User: The target is an AtuA-like ferredoxin-fold domain-containing protein from Streptomyces.

Target sequence: MYVPHGAVDHVAVLDDGRRISVPPAHDTAVLDEVPEPPLPEPLPPGPTRRGPLGLVAGARSGDKGGNANVGVWVRTDDAWRWLAHELTADRFRELIPESRGLKVTRHLLPDLRALNFVVEGILGAGVAARHRFDPQAKALGEWLRSRHLDLPEALL

Starting minibinder: MSEEERLKEMLRKSDGVVRDLRNAARPVSEDEYIPLEPRIGDIDVDISYVRYEEGKPKFVAELYDEDTDERFVLEVSADEAELRLKS

Co-folded model of the target and the binder:
Amino acid sequence: MYVPHGAVDHVAVLDDGRRISVPPAHDTAVLDEVPEPPLPEPLPPGPTRRGPLGLVAGARSGDKGGNANVGVWVRTDDAWRWLAHELTADRFRELIPESRGLKVTRHLLPDLRALNFVVEGILGAGVAARHRFDPQAKALGEWLRSRHLDLPEALL
Amino acid sequence: MSEEERLKEMLRKSDGVVRDLRNAARPVSEDEYIPLEPRIGDIDVDISYVRYEEGKPKFVAELYDEDTDERFVLEVSADEAELRLKS
Repeated sequence: MYVPHGAVDHVAVLDDGRRISVPPAHDTAVLDEVPEPPLPEPLPPGPTRRGPLGLVAGARSGDKGGNANVGVWVRTDDAWRWLAHELTADRFRELIPESRGLKVTRHLLPDLRALNFVVEGILGAGVAARHRFDPQAKALGEWLRSRHLDLPEALL
Repeated sequence: MSEEERLKEMLRKSDGVVRDLRNAARPVSEDEYIPLEPRIGDIDVDISYVRYEEGKPKFVAELYDEDTDERFVLEVSADEAELRLKS
């Protein structure tokens, strides 16, 4: 059940320990009730060029308990319009073959123009066994950035 | 600007960070690292982990304002977002 304004109290915590409630930047409410944010309008079609994802996007990865998290972000609205529609969980599996057959869940962070992917089991005993419990799993993010795909020339 | 005014201004600028993290906390929370370094305006955001406090998951982000060279710690849970200066 979602409350229309499941109020989030924004609190400034001063050095002396005082706590000051601060209204959110929009009206009097923080929107919260949607489990998955809407996608942006897609980037209009245009010419593309093959190249590594890293020309357009930043990425980092880390791990906990046999799973990996892979964060992917862009810096402009147009890049976000492309990224959010292009880099689906299925596309992720195509770009990272070691994740094929694993559960990949994508989370949208539209105000940050970012995606988080949770790849279950990739660091566990059965898959990519050489990636033991490295808490940072930094290679996966760099590997994703190196994968080639068709990039909109407008973003280059 | 006073400490209070700096914190209020940063909270206003980071409202979208709070919204995104709150929406993400429920599906991915529980001792997970979320490795994101996005940017909002002139603010660098470094989202590095989720932790449990008092049985509630909290996202922790560092915000860096390049214009003022100030760093903040933002902690976001389902019902609260706290911001303080990082000393």

Advisor: The structures are computer models, so every effect on binding is a prediction rather than a measurement.

User: Does Asp20Met hurt the binder's binding?

Advisor: Yes, it is predicted to hurt badly. Asp20, in the binder's first helix, lies against target residues Leu109 to Leu112 and hydrogen-bonds to the backbone of Asp111 and Leu112. Methionine cannot reproduce those bonds, which may be why the variant has no reliable docked arrangement. The starting design stays.

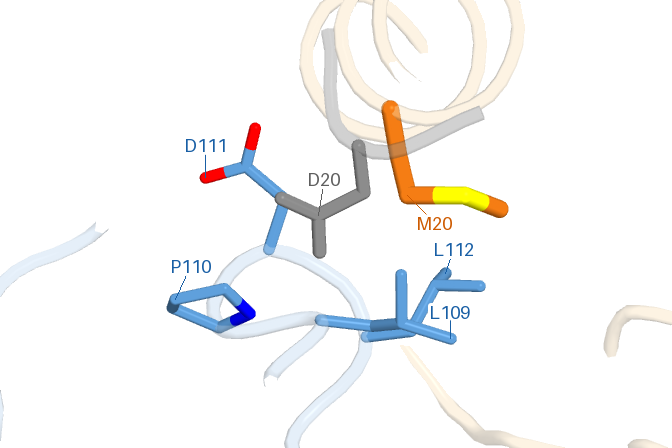
Asp20Met beside target Leu109 to Leu112, with the old side chain gray, the new one orange and target residues blue. Throughout, dashed lines are the polar contacts of just the one model drawn; the text counts only contacts that most of the models share.

User: Are Val18Ala and Glu37Pro together bad news for binding?

Advisor: Yes, very bad news in the prediction. In the first helix, Ala18 hardly reaches target His10, which valine rested against. In the binder's long loop, Pro37 touches target Trp73, Leu112 and Ala114, but gives up glutamate's salt bridge to Arg60 and backbone hydrogen bond to Trp73. Either change could be responsible, and neither is kept.

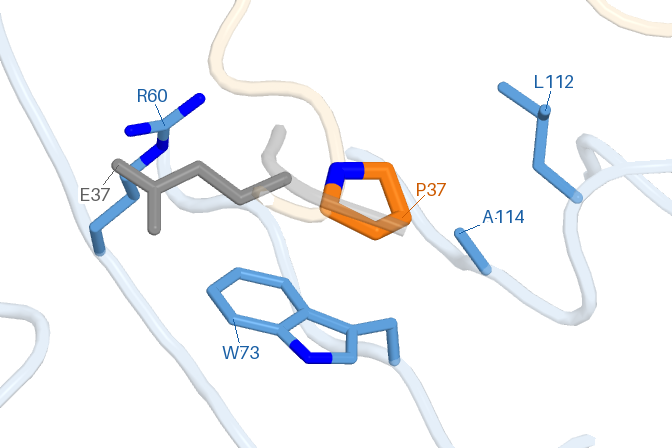
Glu37Pro with target Arg60, Trp73, Leu112 and Ala114.

User: Is Asp20Arg an upgrade?

Advisor: No, a steep predicted downgrade, with no dependable placement on the target. Aspartate sits near target Asp111, so a positive charge might seem attractive. But arginine is long and donates hydrogen bonds, whereas this stretch of backbone appears to need a short acceptor. Asp20 stays.

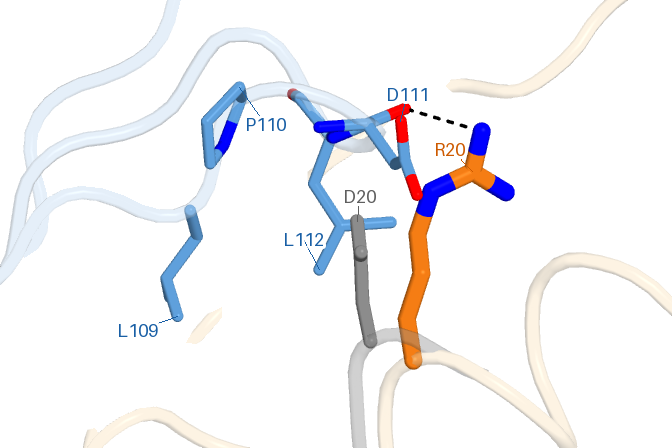
Asp20Arg with target Leu109 to Leu112.

User: Characterise the effect of Arg39Gln on binding.

Advisor: Neutral: predicted binding is about the same. Glutamine at this loop position replaces a like-charge pairing with target Arg75 by a hydrogen bond. That sounds helpful but brings no clear gain, so it is not adopted.

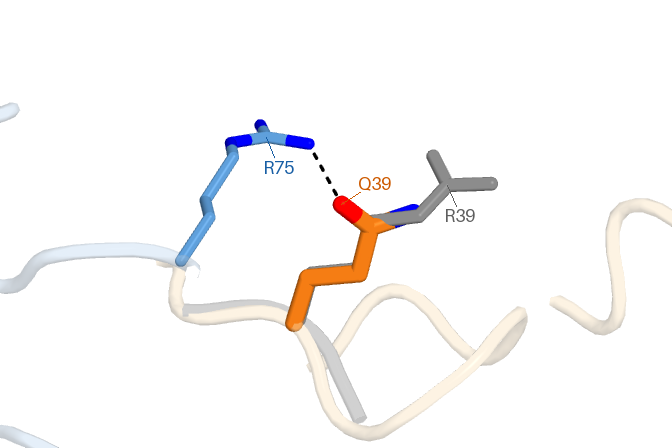
Arg39Gln with target Arg75.

User: What is the expected outcome of Leu36Ala relative to the best design so far?

Advisor: Likely comparable. Leucine in the loop touches target Gly71, Trp73, Leu109 and Ala114, while alanine reaches only Trp73. Binder Tyr33 and Ile34 pick up contacts, which may compensate. The starting design remains the best so far.

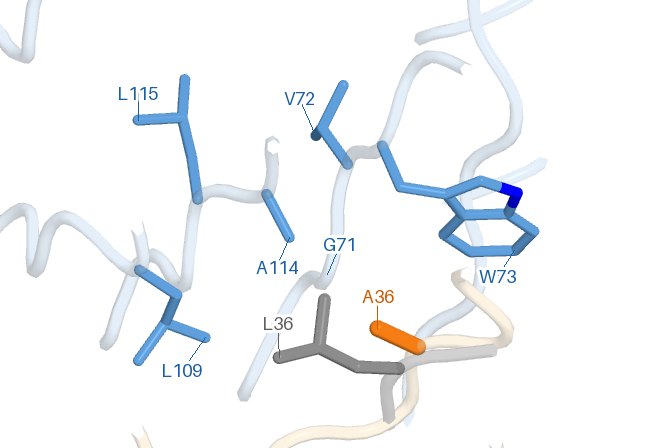
Leu36Ala with target Gly71, Trp73, Leu109 and Ala114.

User: Estimate whether Leu7Ile with Val17Asn improves, impairs or maintains binding.

Advisor: The pair likely impairs it severely and is dropped. Both first-helix positions keep their target partners, Ala12 and Leu14 for Ile7 and Leu112 for Asn17, so those contacts do not explain the loss. Polar asparagine may suit leucine poorly, and binder Asp46 loses its salt bridge to target Arg60, but the cause is unresolved.

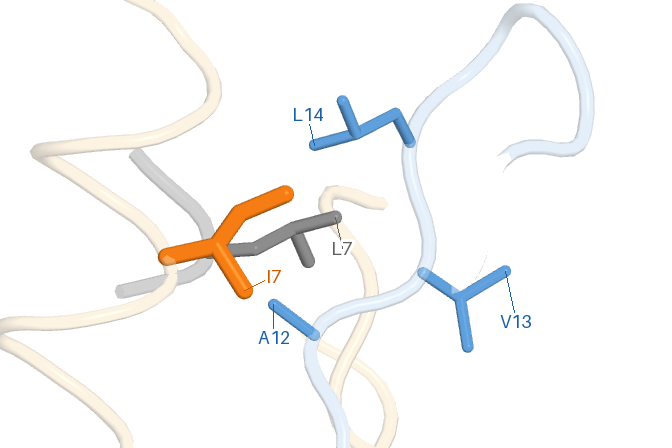
Leu7Ile with target Ala12, Val13 and Leu14.

User: Does Ala81Lys hurt binding?

Advisor: Yes, the model says it does. Ala81, in the binder's fourth strand, pairs backbone to backbone with target Asp9 and Val11. Lysine adds side-chain contacts but loses the Asp9 bond, and binder Glu3 loses its hold on target Leu14 and Asp15. The extra bulk may disturb the strand pairing, so alanine stays.

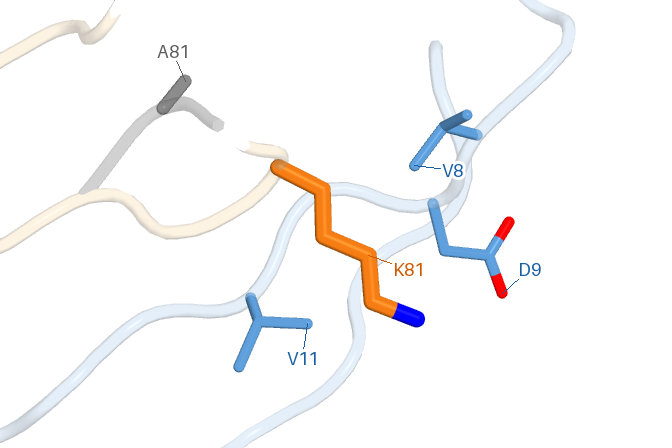
Ala81Lys with target Val8, Asp9 and Val11, the old binder overlaid on the new pose.

User: Is Tyr33Gly bad news for binding?

Advisor: Yes, binding is expected to weaken. In the loop, tyrosine hydrogen-bonds to target Arg60, rests on Gly62 and makes a backbone bond to Asn69. Glycine offers only a backbone bond to Asn116. Losing the ring probably removes packing and loosens the loop, and the change is discarded.

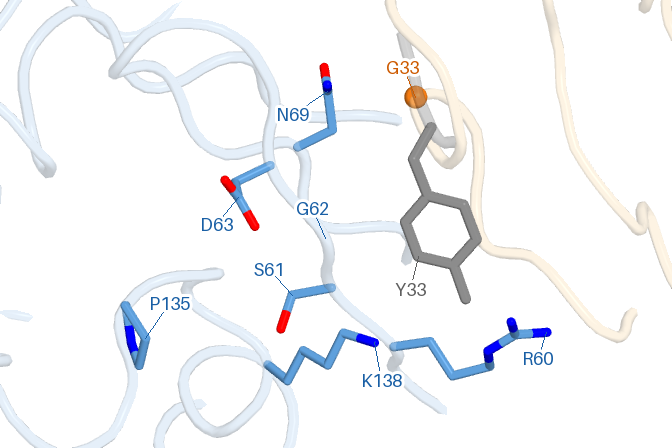
Tyr33Gly with nearby target residues including Arg60, Gly62 and Asn69.

User: Is Pro35Leu with Asp79Ala an upgrade?

Advisor: No, more of a predicted sidegrade, and neither is kept. In the long loop, Leu35 still touches target Arg60 and Ser61 but loses proline's contacts with Asn69 and Val70. Ala79, just before the fourth strand, retains the bond to target Asp9, which uses only backbone atoms.

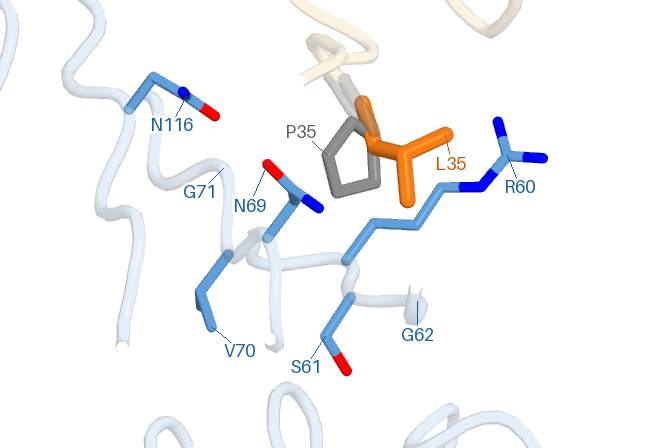
Pro35Leu with target residues including Arg60, Ser61, Asn69 and Val70.

User: How do Asp20Ile and Asp31Glu together affect binding?

Advisor: Very unfavourably in the model, which finds no convincing complex. Loop residue Asp31 only grazes target Lys64, while isoleucine removes Asp20's hydrogen bonds to the target backbone. The earlier results make position 20 the likelier cause, though this pair cannot establish that. Both are set aside.

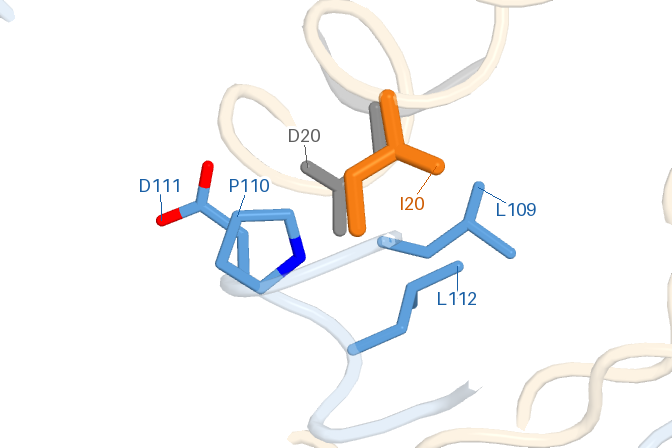
Asp20Ile with target Leu109 to Leu112, the variant overlaid on the earlier design's pose.

User: What is expected of Asp20Ile with Ala78Leu, relative to the best design so far?

Advisor: Likely much impaired, again without a trustworthy bound pose. Ala78, in a loop, has only a glancing contact with target Val8. The shared isoleucine is the natural suspect, since it cannot accept hydrogen bonds as aspartate does. The starting design stands.

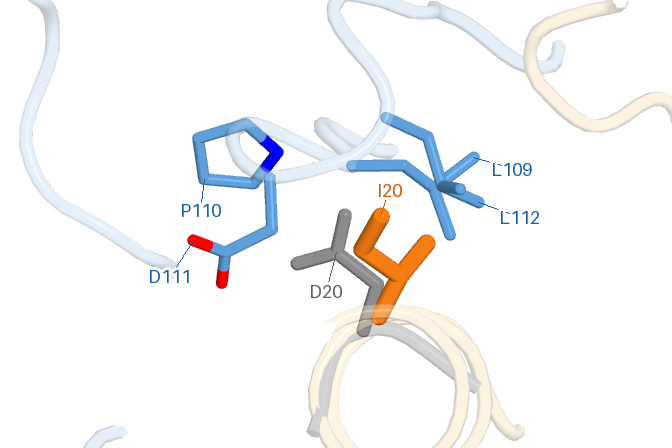
Asp20Ile with target Leu109 to Leu112, this variant overlaid on the earlier design's pose.

User: Does Lys8Val improve, impair or maintain binding?

Advisor: It likely maintains it. Both side chains rest on target Val22 from the first helix, suggesting that a little hydrocarbon is enough and the charge matters little. Lys8 is retained.

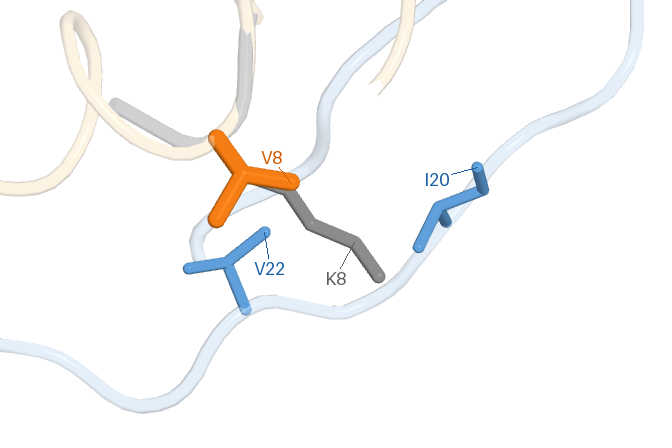
Lys8Val with target Ile20 and Val22.

User: Do Val18Thr and Pro35Thr together hurt binding?

Advisor: No, they are predicted to help, and this becomes the best design so far. Thr18 only brushes target Val8 and His10. Thr35 hydrogen-bonds to target Arg60 and, having the backbone NH that proline lacks, can pair with Gly71. Binder Leu36 also gains a backbone bond to Arg60. These polar links are a plausible explanation, but neither change is tested alone.

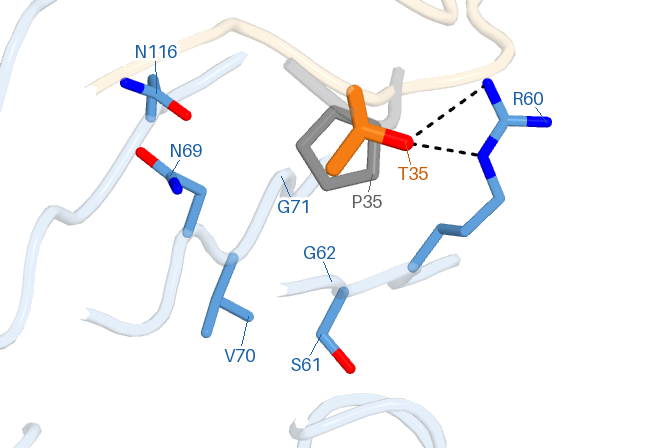
Pro35Thr with target residues including Arg60, Ser61 and Gly71.

User: Is Arg19Asn bad news for that design?

Advisor: No, neither good nor bad in the prediction. This first-helix position trades a salt bridge with target Asp111 for a hydrogen bond, so a neutral polar partner seems sufficient. Binder Thr35 also loses its bond to target Gly71, suggesting that link is dispensable. Arg19 stays.

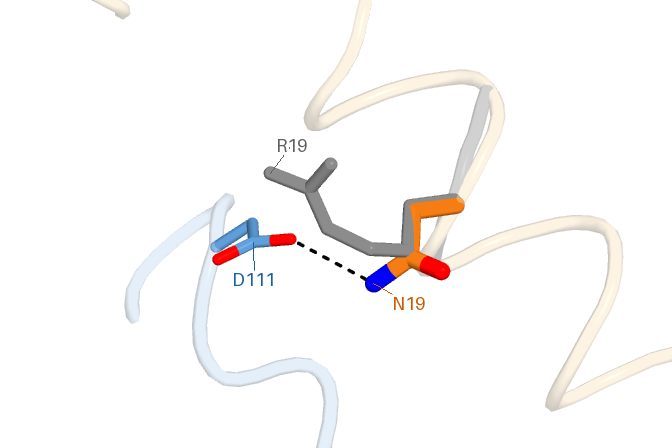
Arg19Asn with target Asp111.

User: Is Tyr33Phe an upgrade?

Advisor: No, a computed sidegrade, so tyrosine stays. Phenylalanine keeps the packing against target Gly62, Asp63, Lys64 and Asn69, but loses the hydroxyl's bond to the Asp63 backbone. Taken with the glycine result, this suggests the ring matters more than the hydroxyl.

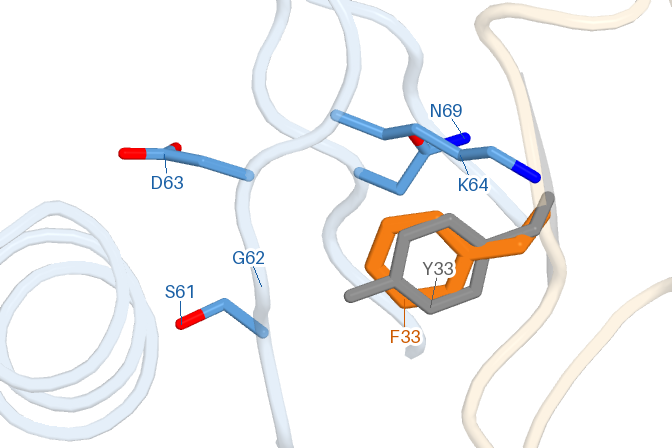
Tyr33Phe with target Ser61 to Lys64 and Asn69.

User: Characterise the effect of Asp20Lys with Glu80Arg.

Advisor: Strongly unfavourable: predicted binding suffers, and both are rejected. Lys20 touches only target Asp111 and makes neither of aspartate's bonds to the backbone. In the fourth strand, Arg80 turns a salt bridge with target Arg19 into a like-charge pairing. The binder's own Arg19 also loses its bridge to Asp111. Both changes plausibly contribute.

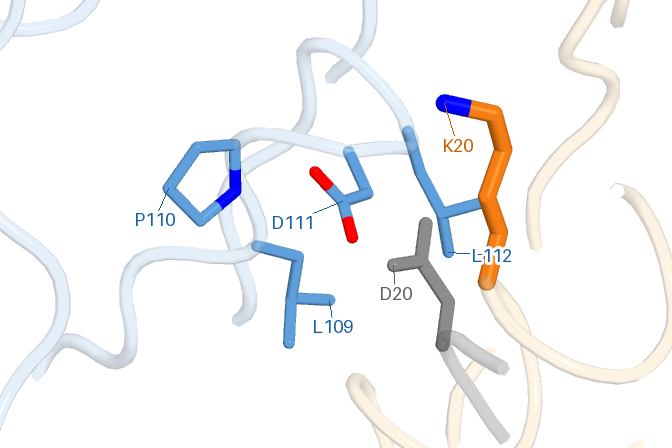
Asp20Lys with target Leu109 to Leu112.

User: What is the expected outcome of Pro27Arg relative to the best design so far?

Advisor: Likely improved, and it is carried forward with the two threonines. Proline, late in the first helix, touches target His107. Arginine instead reaches a target loop, hydrogen-bonding to the backbone of Pro35 and lying against Glu36, while binder Asn23 gains contact with target Pro37. A long, positive hydrogen-bond donor appears to suit this acidic stretch.

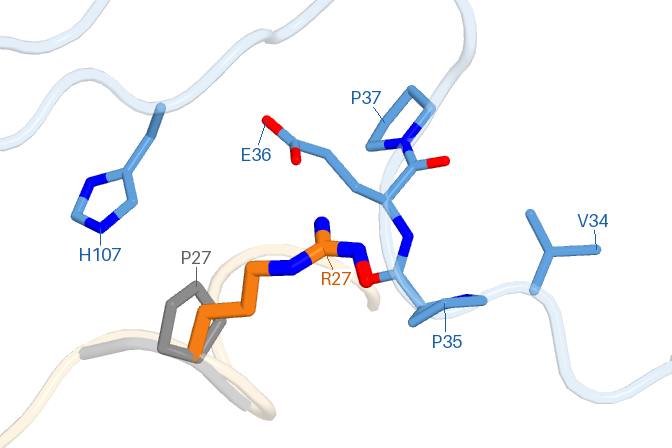
Pro27Arg with target Val34 to Pro37 and His107.

User: Estimate whether Asp31Gly improves, impairs or maintains binding.

Advisor: It likely maintains it, and is not taken up. Asp31 makes a backbone hydrogen bond to target Asn67, whereas glycine just skims Lys64 and Asn67. This loop contact seems to contribute little.

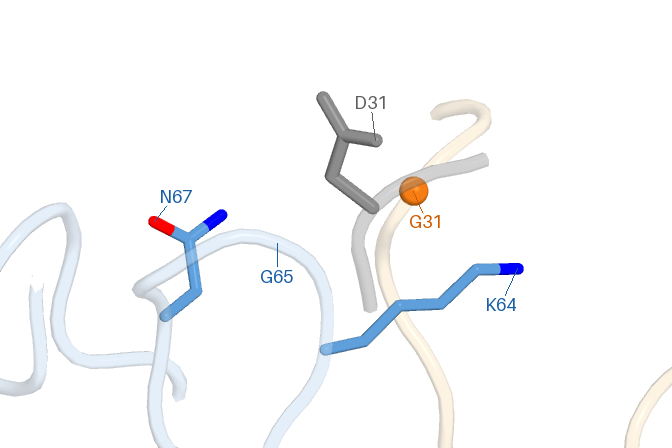
Asp31Gly with target Lys64, Gly65 and Asn67.

User: Which design is best overall?

Advisor: The one carrying Val18Thr, Pro35Thr and Pro27Arg. It has a confidently modelled interface and is predicted to bind far better than the starting design.

Final sequence: MSEEERLKEMLRKSDGVTRDLRNAARRVSEDEYITLEPRIGDIDVDISYVRYEEGKPKFVAELYDEDTDERFVLEVSADEAELRLKS

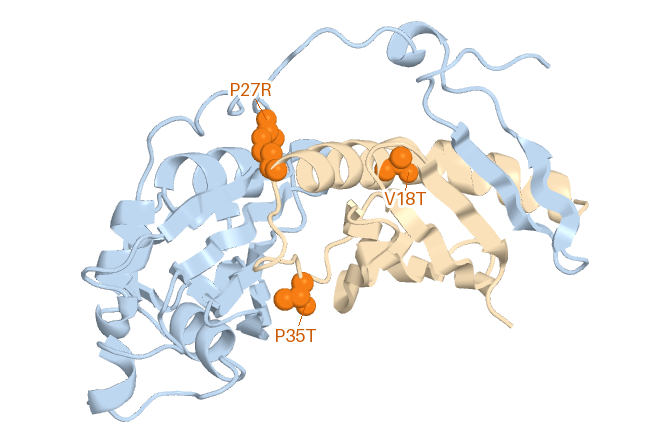
The final complex, with the target pale blue, the binder pale orange and side chains that differ from the start shown as orange spheres.

User: What does this target want from a binder?

Advisor: Above all, the predictions favor aspartate at binder position 20, accepting hydrogen bonds from the backbone of target Asp111 and Leu112. Every variant with a hydrophobic or positive residue there fares far worse.

In the long loop, they favor an aromatic ring at 33 and polar partners for target Arg60, supplied by Thr35 and Glu37, although changes at 35 and 37 appear only in pairs. Arginine at 27 extends the interface to the target's loop around Glu36. The fourth strand pairs with the backbone of target Asp9, Val11 and Val13, apparently best with a small residue at 81 and perhaps an acid at 80 facing target Arg19.

Binder positions 8, 19, 31, 36 and 39 tolerate the changes tried. The predictions argue against replacing Asp20, removing the ring at 33 or putting lysine at 81, and against the pairs Val18Ala with Glu37Pro and Leu7Ile with Val17Asn.